The target is an HTH araC/xylS-type domain-containing protein from Mycobacterium.

Target sequence: MRDGNVFTDVIAANPGANHSVKSLAAQASLSTRQLTRLFQAELGTTPARYVEMVCIDAARAALDAGRSVADTARLAGFGSPGTLRRVFIAHLGVSPKTYRDRFRTAAR

Starting antibody Fv, numbered sequentially along each chain: VH: QVQLVQSGAEVKKPGASVKVSCKASGYSISKLFIHWVRQAPGQRLEWMGWIGAGGDDTKYSQKFQGRVTITRDTSASTAYMELSSLRSEDTAVYYCAGLDYYSYYYSPRDYWGQGTLVTVSS VL: DIQMTQSPSTLSASVGDRVTITCRASQSIRYYLAWYQQKPGKAPKLLIYDISMLQSGVPSRFSGSGSGTEFTLTISSLQPDDFATYYCQQTYSEYWTFGQGTKVEIK

Backbone model:
């Protein structure tokens, strides 16, 4: 299990699914400690952050396609606009609304 | 190389306001997530609030809600923290800190100003 | 607000000692836990983010662990440069909070 792309494909196919660190470790036949070491070595991040960032990437794609913040939260599996906002700010330093407004401005 | 340089020390009377500046160089301030932290002499760090990258989204600590305003002037490459209705317990060093999420997707870099001493005395 | 409680408040140790500082959150903060080091008269310095990820330039004698509500900063062999105050911080909520700090002093 040397290629992080396998986990990206699993998560990206179902971004709304609950991808726990324990679930991913079980799929790879690794302990959670081994999985964490693998992600640190191969991707420079933790499994928990990585899963959340794949979901954020799906949300960015939805916003780029013109979806509302509310629709984006549903489609990317965040459950609510408030959760999407919290996660966006924590990982990107920008609100979903500000992100979407910058994209619309640049698209002009 | 990103640097945050804060305005100089200030002495204020109770009831006044203070506005501390935080000038960014080596990077666009609009790309930085900015937050403000204060520390009274010998005391803990105390988070005051943040202003988001790319826009004017703000969030303030409930302790300071109604007294603190955090703003950014992109043309001056400067962020500001204004604290009103000053009291003696507001005597502290005030730090600005920037987080660069734009350049470092998985591992944001942090940058700190040198701190600004604000003394509130009658 | 999410309360962050550190223990101990003060810790006396000698060079070479293994030092452990704990931080407890009043509710789950998932992995949104950072550790800062601060020396007198200086701004805080980020040591660890996401519980266990060392910031660039931080010596490998520093490590972080924990999950959910309980977190630990460990210094495996204390060096003279490590006498400082250490703060945990949560960034899970939009209302950030620091722990009260742990001062590590020379014994």
């Amino acid at each position: 299990m040397r290629d992080g792309n396998v986990f990206t494909d699993v998560i990206a196919a179902n971004p709304g699914a609950n991808h726990s660190v324990k679930s991913l470790a079980a799929q790879a036949s690794l302990s959670t400690r081994q999985l964490t070491r693998l992600f640190q070595a191969e991707l420079g991040t933790t499994p928990a952050r990585y899963v959340e960032m794949v979901c954020i990437d799906a949300a960015r794609a939805a916003l780029d396609a013109g979806r509302s913040v509310a629709d984006t939260a549903r489609l990317a599996g965040f459950g609510s606009p408030g959760t999407l906002r919290r996660v966006f700010i924590a990982h990107l330093g920008v609100s979903p609304k500000t992100y979407r407004d910058r994209f619309r401005t640049a698209a002009r | 190389q990103v640097q945050l340089v804060q305005s100089g020390a200030e002495v204020k009377k109770p009831g006044a306001s203070v506005k501390v500046s935080c000038k960014a160089s080596g990077y666009s301030i609009s790309k930085l997530f900015i937050h403000w932290v204060r520390q009274a002499p010998g005391q803990r760090l105390e988070w005051m609030g943040w202003i988001g990258a790319g826009g004017d989204d703000t969030k303030y600590s409930q302790k300071f809600q109604g007294r603190v305003t955090i703003t950014r002037d992109t043309s001056a490459s400067t962020a500001y923290m204004e604290l009103s209705s000053l009291r003696s317990e507001d005597t502290a060093v005030y730090y600005c800190a920037g987080l660069d999420y734009y350049s470092y997707y998985y591992s944001p870099r942090d940058y700190w100003g040198q701190g600004t001493l604000v003394t509130v005395s009658s | 607000d999410i309360q962050m409680t550190q223990s101990p408040s003060t810790l006396s140790a000698s060079v070479g000692d293994r030092v452990t500082i704990t931080c407890r959150a009043s509710q789950s903060i998932r992995y949104y836990l950072a550790w800062y080091q601060q020396k007198p008269g200086k701004a805080p310095k980020l040591l660890i983010y996401d519980i266990s990820m060392l910031q660039s330039g931080v010596p490998s004698r520093f490590s972080g662990s924990g999950s959910g509500t309980e977190f630990t900063l460990t210094i495996s062999s204390l060096q003279p440069d490590d006498f400082a105050t250490y703060y945990c911080q949560q960034t899970y909520s939009e209302y950030w909070t620091f722990g009260q700090g742990t001062k590590v002093e020379i014994k």

Every structure and outcome here is a model's prediction, not a laboratory measurement.

## Design 1: heavy 52

Heavy Gly52 to Gln changes a CDR-H2 residue that only grazes target Gly93. Predicted affinity increases, and this design becomes the parent. The glutamine lies against target Val94 and Thr98 and hydrogen-bonds to Thr98 and to Ser95, including its backbone. Its amide probably supplies polar partners that glycine cannot.

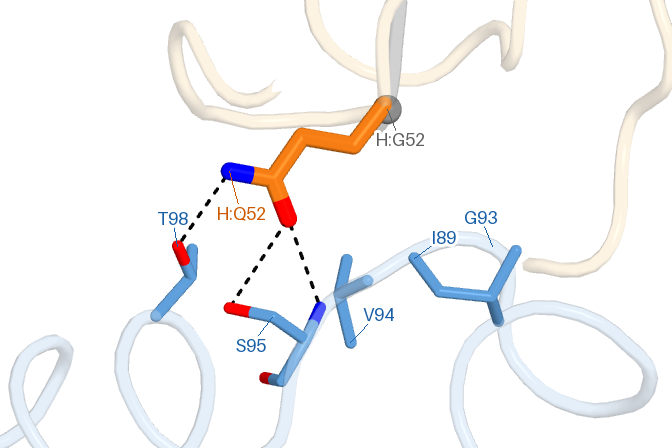
Heavy Gly52 to Gln, with the old residue in gray, the new in orange, and target residues including Val94, Ser95 and Thr98 in blue. Each close-up shows one of several predicted models, with close polar atoms joined by dashes; only those that persist from model to model count as bonds in the text.

## Design 2: heavy 106, light 53

Heavy Tyr106 to Gln is paired with light Met53 to Val. The CDR-H3 tyrosine rests on target Met53 and makes a backbone hydrogen bond with Arg49, while the CDR-L2 methionine meets target Gln40, Thr45 and Thr46. Predicted affinity is essentially unchanged, so the parent stays. Both replacements make little contact, but heavy Tyr104 settles onto target Met53 and Leu92, perhaps compensating.

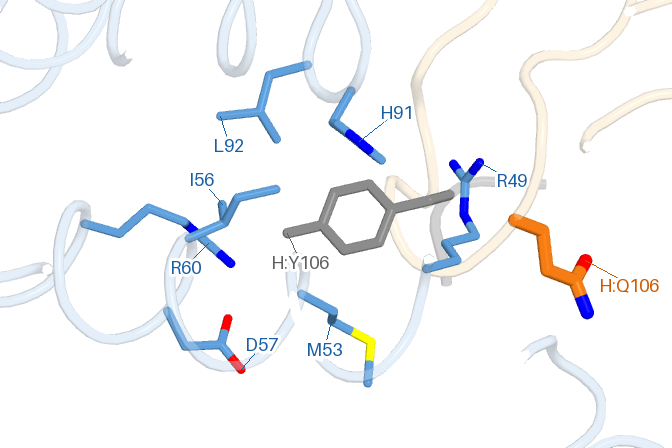
Heavy Tyr106 to Gln, with target Arg49, Met53 and Leu92.

## Design 3: heavy 55

Heavy Gly55 to Pro alters a CDR-H2 residue that brushes target Thr98. The design is predicted to bind more weakly and is dropped. Proline packs against Thr98, but heavy Gln52 and heavy Asp57 each lose a hydrogen bond to target Ser95. The rigid ring may disturb a loop shape that glycine allows.

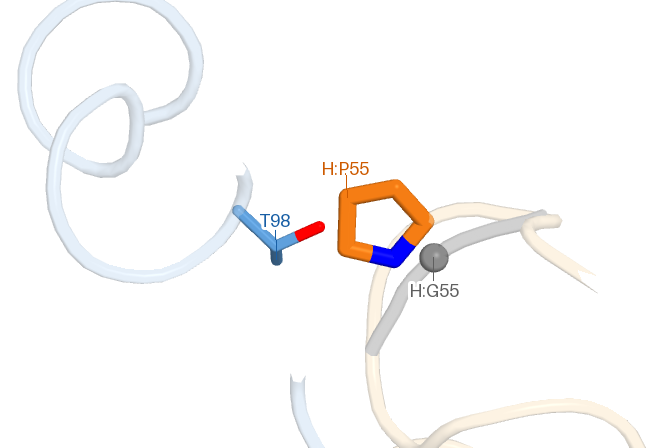
Heavy Gly55 to Pro, beside target Thr98.

## Design 4: light 50 and 52

Light Asp50 to Asn and light Ser52 to Phe both fall in CDR-L2. The aspartate forms a salt bridge with target Arg49, and the serine has no consistent contact. Together they are expected to hurt, and neither is kept. Phenylalanine reaches target Gln40, Gly44, Thr45 and Thr46, but the salt bridge disappears and light Tyr32 leaves target His91. These losses may outweigh the added packing.

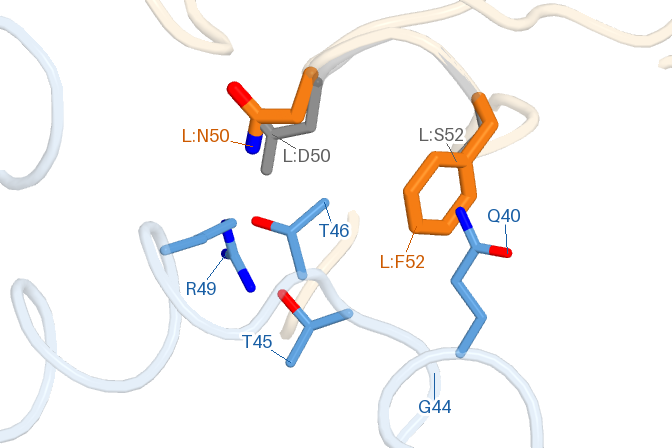
Light Ser52 to Phe and Asp50 to Asn near target Thr45 and Arg49, with the old binder laid onto the new pose.

## Design 5: heavy 54, light 92

Heavy Gly54 to Phe comes with light Tyr92 to Asp. The glycine scarcely reaches target Thr98, and the CDR-L3 tyrosine has packing and a backbone hydrogen bond with target Arg86. This pair is predicted to bind more tightly and carries forward. Phenylalanine covers target Val94 and Arg102, while aspartate retains the backbone bond. The added aromatic surface is a plausible cause, though neither mutation is tested alone.

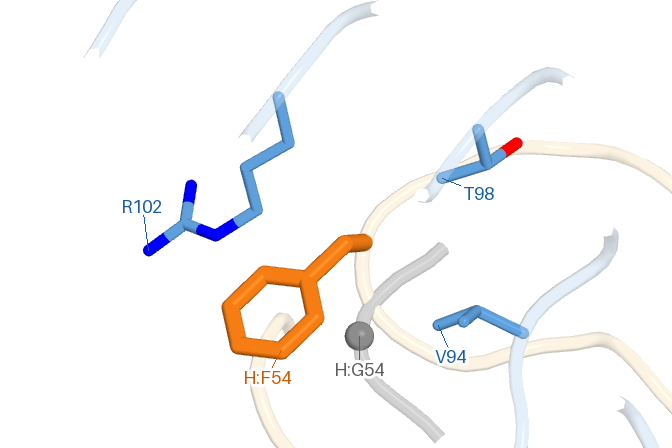
Heavy Gly54 to Phe, with target Val94, Thr98 and Arg102.

## Design 6: light 31 and 53

Light Tyr31 to Met accompanies light Met53 to Thr. The CDR-L1 tyrosine nestles among target Ala48, Arg49, Glu52 and His91, hydrogen-bonding to the last two, while the methionine now leans on Arg49. Predicted affinity decreases sharply, and the parent stands. Light Met31 touches Arg49 and Glu52 but makes neither bond, and the threonine hardly reaches Arg49. Losing the tyrosine is the likelier cause, since design 2 tolerates a smaller residue at light 53.

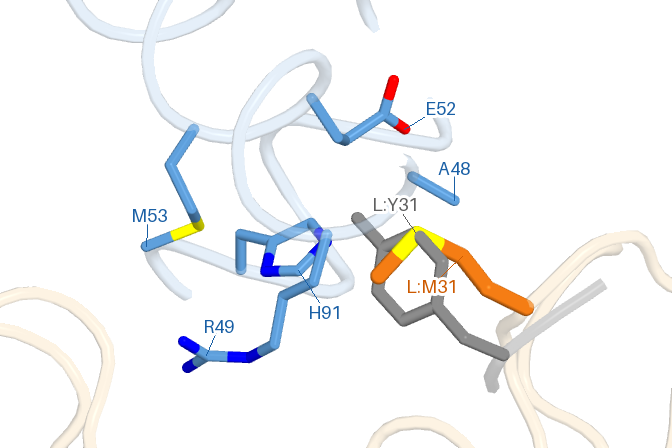
Light Tyr31 to Met, among target Ala48, Arg49, Glu52 and His91.

## Design 7: heavy 101

Heavy Tyr101 to Ile replaces a CDR-H3 ring spanning target Ala90, His91, Leu92 and Gly93. The model predicts much weaker binding, so the mutation is discarded. Isoleucine reaches only Leu92, and heavy Asp57 loses its salt bridge to target Arg85. A compact, branched side chain seems unable to cover this stretch where helix gives way to loop.

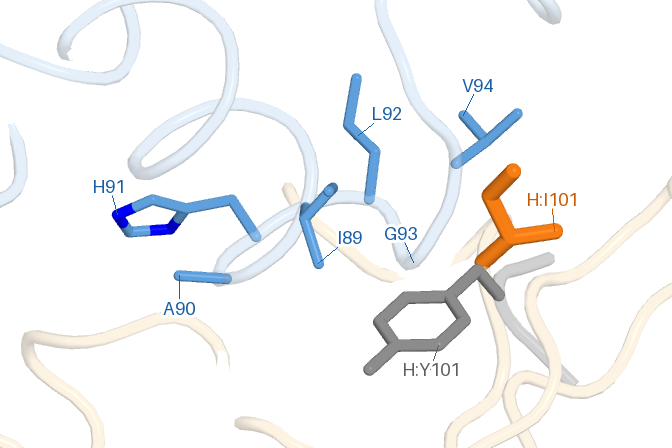
Heavy Tyr101 to Ile, beside target Ala90 through Gly93.

## Design 8: heavy 33, light 31

Heavy Phe33 to His is combined with light Tyr31 to Trp. The CDR-H1 phenylalanine sits on target Ile89 and Gly93, and the tyrosine hydrogen-bonds to target Glu52 and His91. By the model, this design is far less likely to bind, and it is set aside. No reliable binding arrangement emerges, so contacts cannot explain the result. Tryptophan's bulk or histidine's polarity could be responsible.

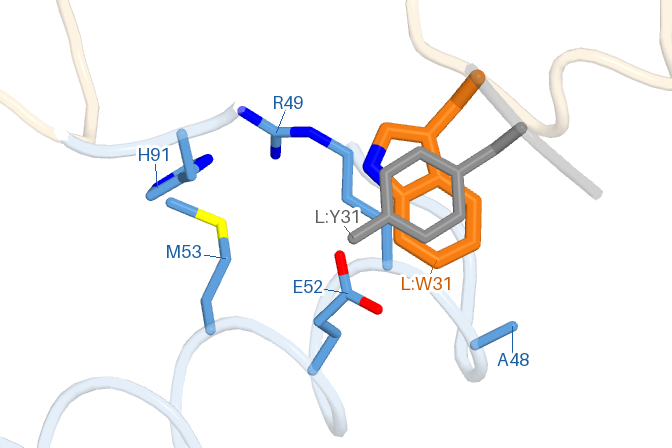
Light Tyr31 to Trp, with target Arg49, Glu52 and His91.

## Design 9: heavy 53 and 104, light 30 and 93

The mutations are heavy Ala53 to Ser, heavy Tyr104 to Arg, light Arg30 to Val and light Ser93 to Asn. The alanine shares a backbone hydrogen bond with target Gly93, and the tyrosine covers a target patch including Met53, Ile56, Asp57, Arg60 and Leu92. Light Arg30 pairs with target Glu52, and the serine skims target Arg86.

Predicted affinity falls steeply, and none is retained. The model cannot place this antibody with confidence. Giving up both an aromatic contact and a salt bridge may be costly, but the four effects cannot be separated.

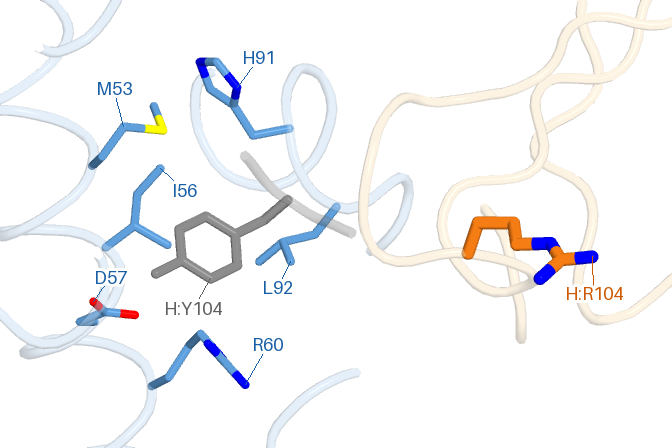
Heavy Tyr104 to Arg near target Met53, Asp57 and Arg60, with the variant laid onto the parent's pose.

## Design 10: heavy 33 and 105, light 91 and 92

Heavy Phe33 to Met and heavy Tyr105 to Asn join light Thr91 to Ile and light Asp92 to Tyr, a reversion. The phenylalanine contacts target Ile89 and Gly93, and heavy Tyr105 touches target Met53 and has a backbone hydrogen bond with Arg49. The threonine lacks a stable partner, while the aspartate has its backbone bond with target Arg86.

The combination is expected to help and becomes the parent. Methionine keeps the Gly93 contact, asparagine hydrogen-bonds to target Arg60, isoleucine meets target Ala90, and light Tyr92 rests on Arg86. Heavy Tyr102 also gains a hydrogen bond to the backbone of target Leu92. The benefit may come from this broad rearrangement, and no single mutation can claim it.

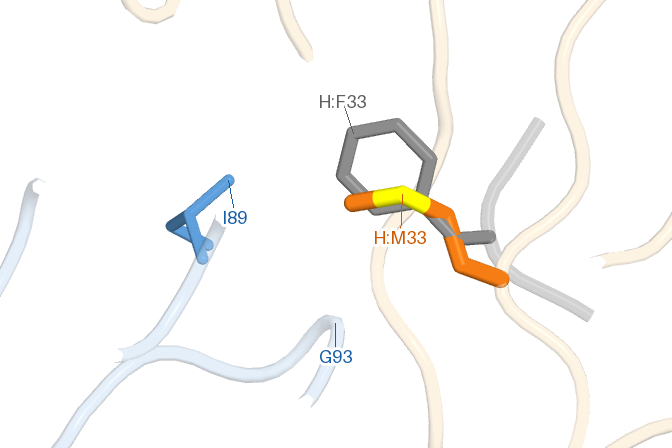
Heavy Phe33 to Met, with target Ile89 and Gly93.

## Design 11: light 50

Light Asp50 to Trp replaces a salt-bridge partner of target Arg49. Predicted affinity holds about level, and the parent remains. Tryptophan spreads over target Arg49, Ala90 and His91. Wider packing apparently offsets the lost charge pair, which the small asparagine in design 4 may be unable to do.

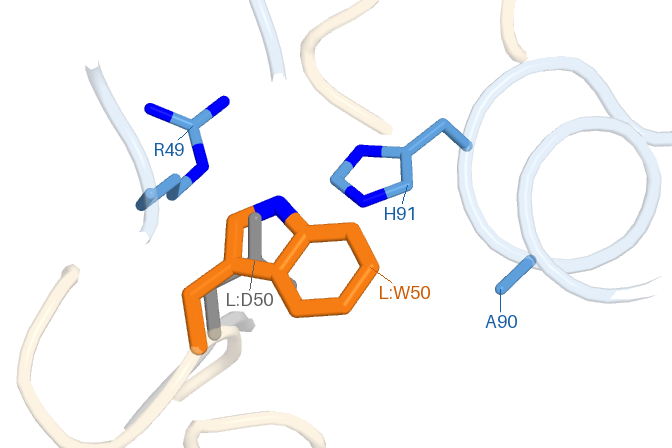
Light Asp50 to Trp, with target Arg49, Ala90 and His91.

## Design 12: heavy 52, light 92

Heavy Gln52 to Tyr is tried with light Tyr92 to Gln. The glutamine hydrogen-bonds to target Ser95 and Thr98, and the tyrosine lies on target Arg86. The design is predicted to bind far more weakly and goes no further. Heavy Tyr52 contacts target Arg85 and Ile89 instead, heavy Asp57 loses its salt bridge to Arg85, and light Gln92 makes little contact. The heavy mutation is the stronger suspect, since light 92 also lacks a ring in design 5.

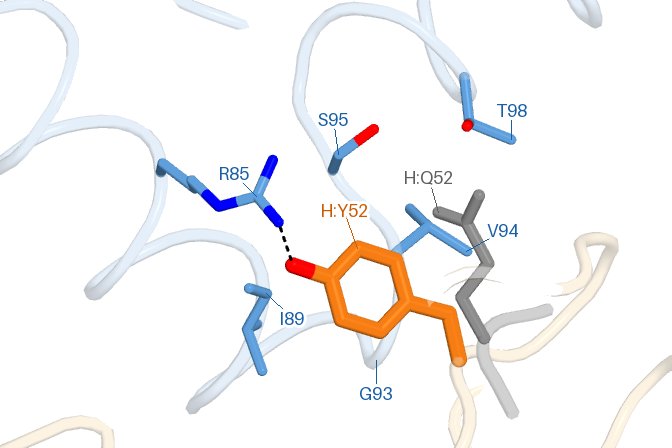
Heavy Gln52 to Tyr, with target Arg85, Ile89, Ser95 and Thr98.

## Design 13: heavy 105

Heavy Asn105 to Phe changes a residue that hydrogen-bonds to target Arg60. Predicted affinity decreases, so asparagine stays. Phenylalanine moves onto target Met53, and heavy Tyr102 loses its bond to the backbone of target Leu92. In this parent, a small polar residue seems to suit the loop better than a ring.

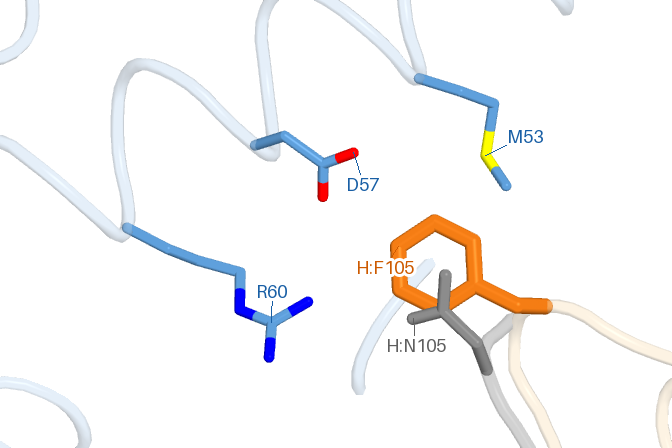
Heavy Asn105 to Phe, with target Met53, Asp57 and Arg60.

## Design 14: heavy 101

Heavy Tyr101 to Trp exchanges the ring now lying over target His91, Leu92 and Gly93. The design is predicted to bind about as tightly as the parent, which is retained. Tryptophan keeps those contacts and adds target Ala90, although heavy Tyr102 and Asn105 lose hydrogen bonds. Set beside design 7, this suggests that a broad aromatic face matters more than the hydroxyl.

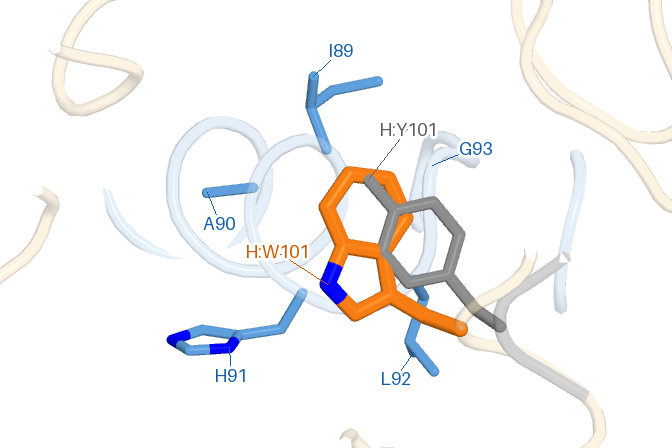
Heavy Tyr101 to Trp, along target Ala90 through Gly93.

## Design 15: heavy 106, light 49

Heavy Tyr106 to Trp is paired with light Tyr49 to Val. The heavy tyrosine now covers target Met53, Ile56, Asp57 and Leu92, hydrogen-bonding to Asp57 and Arg60. The light tyrosine, in the framework, only brushes target Arg49. The pair is expected to make little difference and is not adopted. Valine has no lasting contact, while tryptophan packs against target Leu92, Tyr99 and Phe103, perhaps making up for the lost bonds.

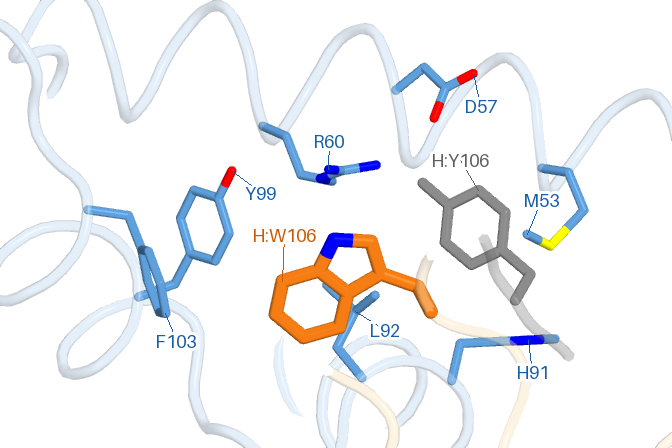
Heavy Tyr106 to Trp, with target Asp57, Arg60, Leu92, Tyr99 and Phe103.

## What the predictions favor

Design 10 is the best overall, with a confidently modelled interface and much higher predicted affinity than the start. It carries heavy Phe33 to Met, Gly52 to Gln, Gly54 to Phe and Tyr105 to Asn, plus light Thr91 to Ile.

Final sequence: VH: QVQLVQSGAEVKKPGASVKVSCKASGYSISKLMIHWVRQAPGQRLEWMGWIQAFGDDTKYSQKFQGRVTITRDTSASTAYMELSSLRSEDTAVYYCAGLDYYSYNYSPRDYWGQGTLVTVSS VL: DIQMTQSPSTLSASVGDRVTITCRASQSIRYYLAWYQQKPGKAPKLLIYDISMLQSGVPSRFSGSGSGTEFTLTISSLQPDDFATYYCQQIYSEYWTFGQGTKVEIK

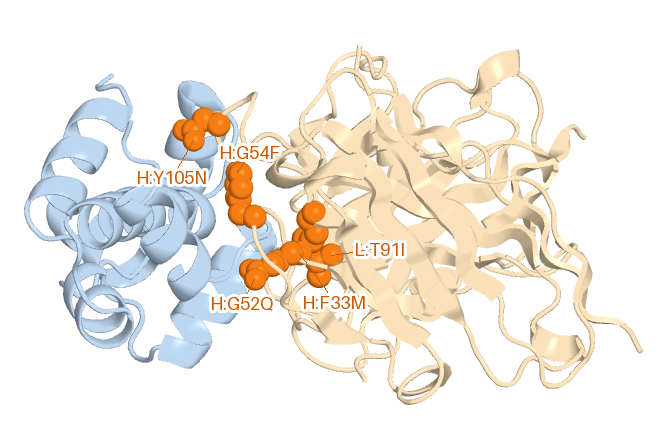
The final complex, with the target in pale blue, the antibody in pale orange and side chains that differ from the start as orange spheres.

The predictions favor covering target Ile89 through Thr98 with aromatic surfaces and well-placed hydrogen bonds. That means tyrosine or tryptophan at heavy 101 and glutamine at heavy 52, facing target Ser95 and Thr98. Phenylalanine at heavy 54 also appears useful, though its evidence comes from a paired change. Nearby, the models prefer asparagine to phenylalanine at heavy 105, beside target Arg60, and point to keeping light Tyr31 against target Glu52 and His91.

Salt bridges to target Arg49, Glu52 and Arg85 complete the modelled interface, although tryptophan can replace the one at light 50. Heavy 106 also seems tolerant. The changes to avoid are proline at heavy 55, isoleucine at heavy 101 and, probably, any that sacrifice the hydrogen bonds of heavy Gln52 or light Tyr31.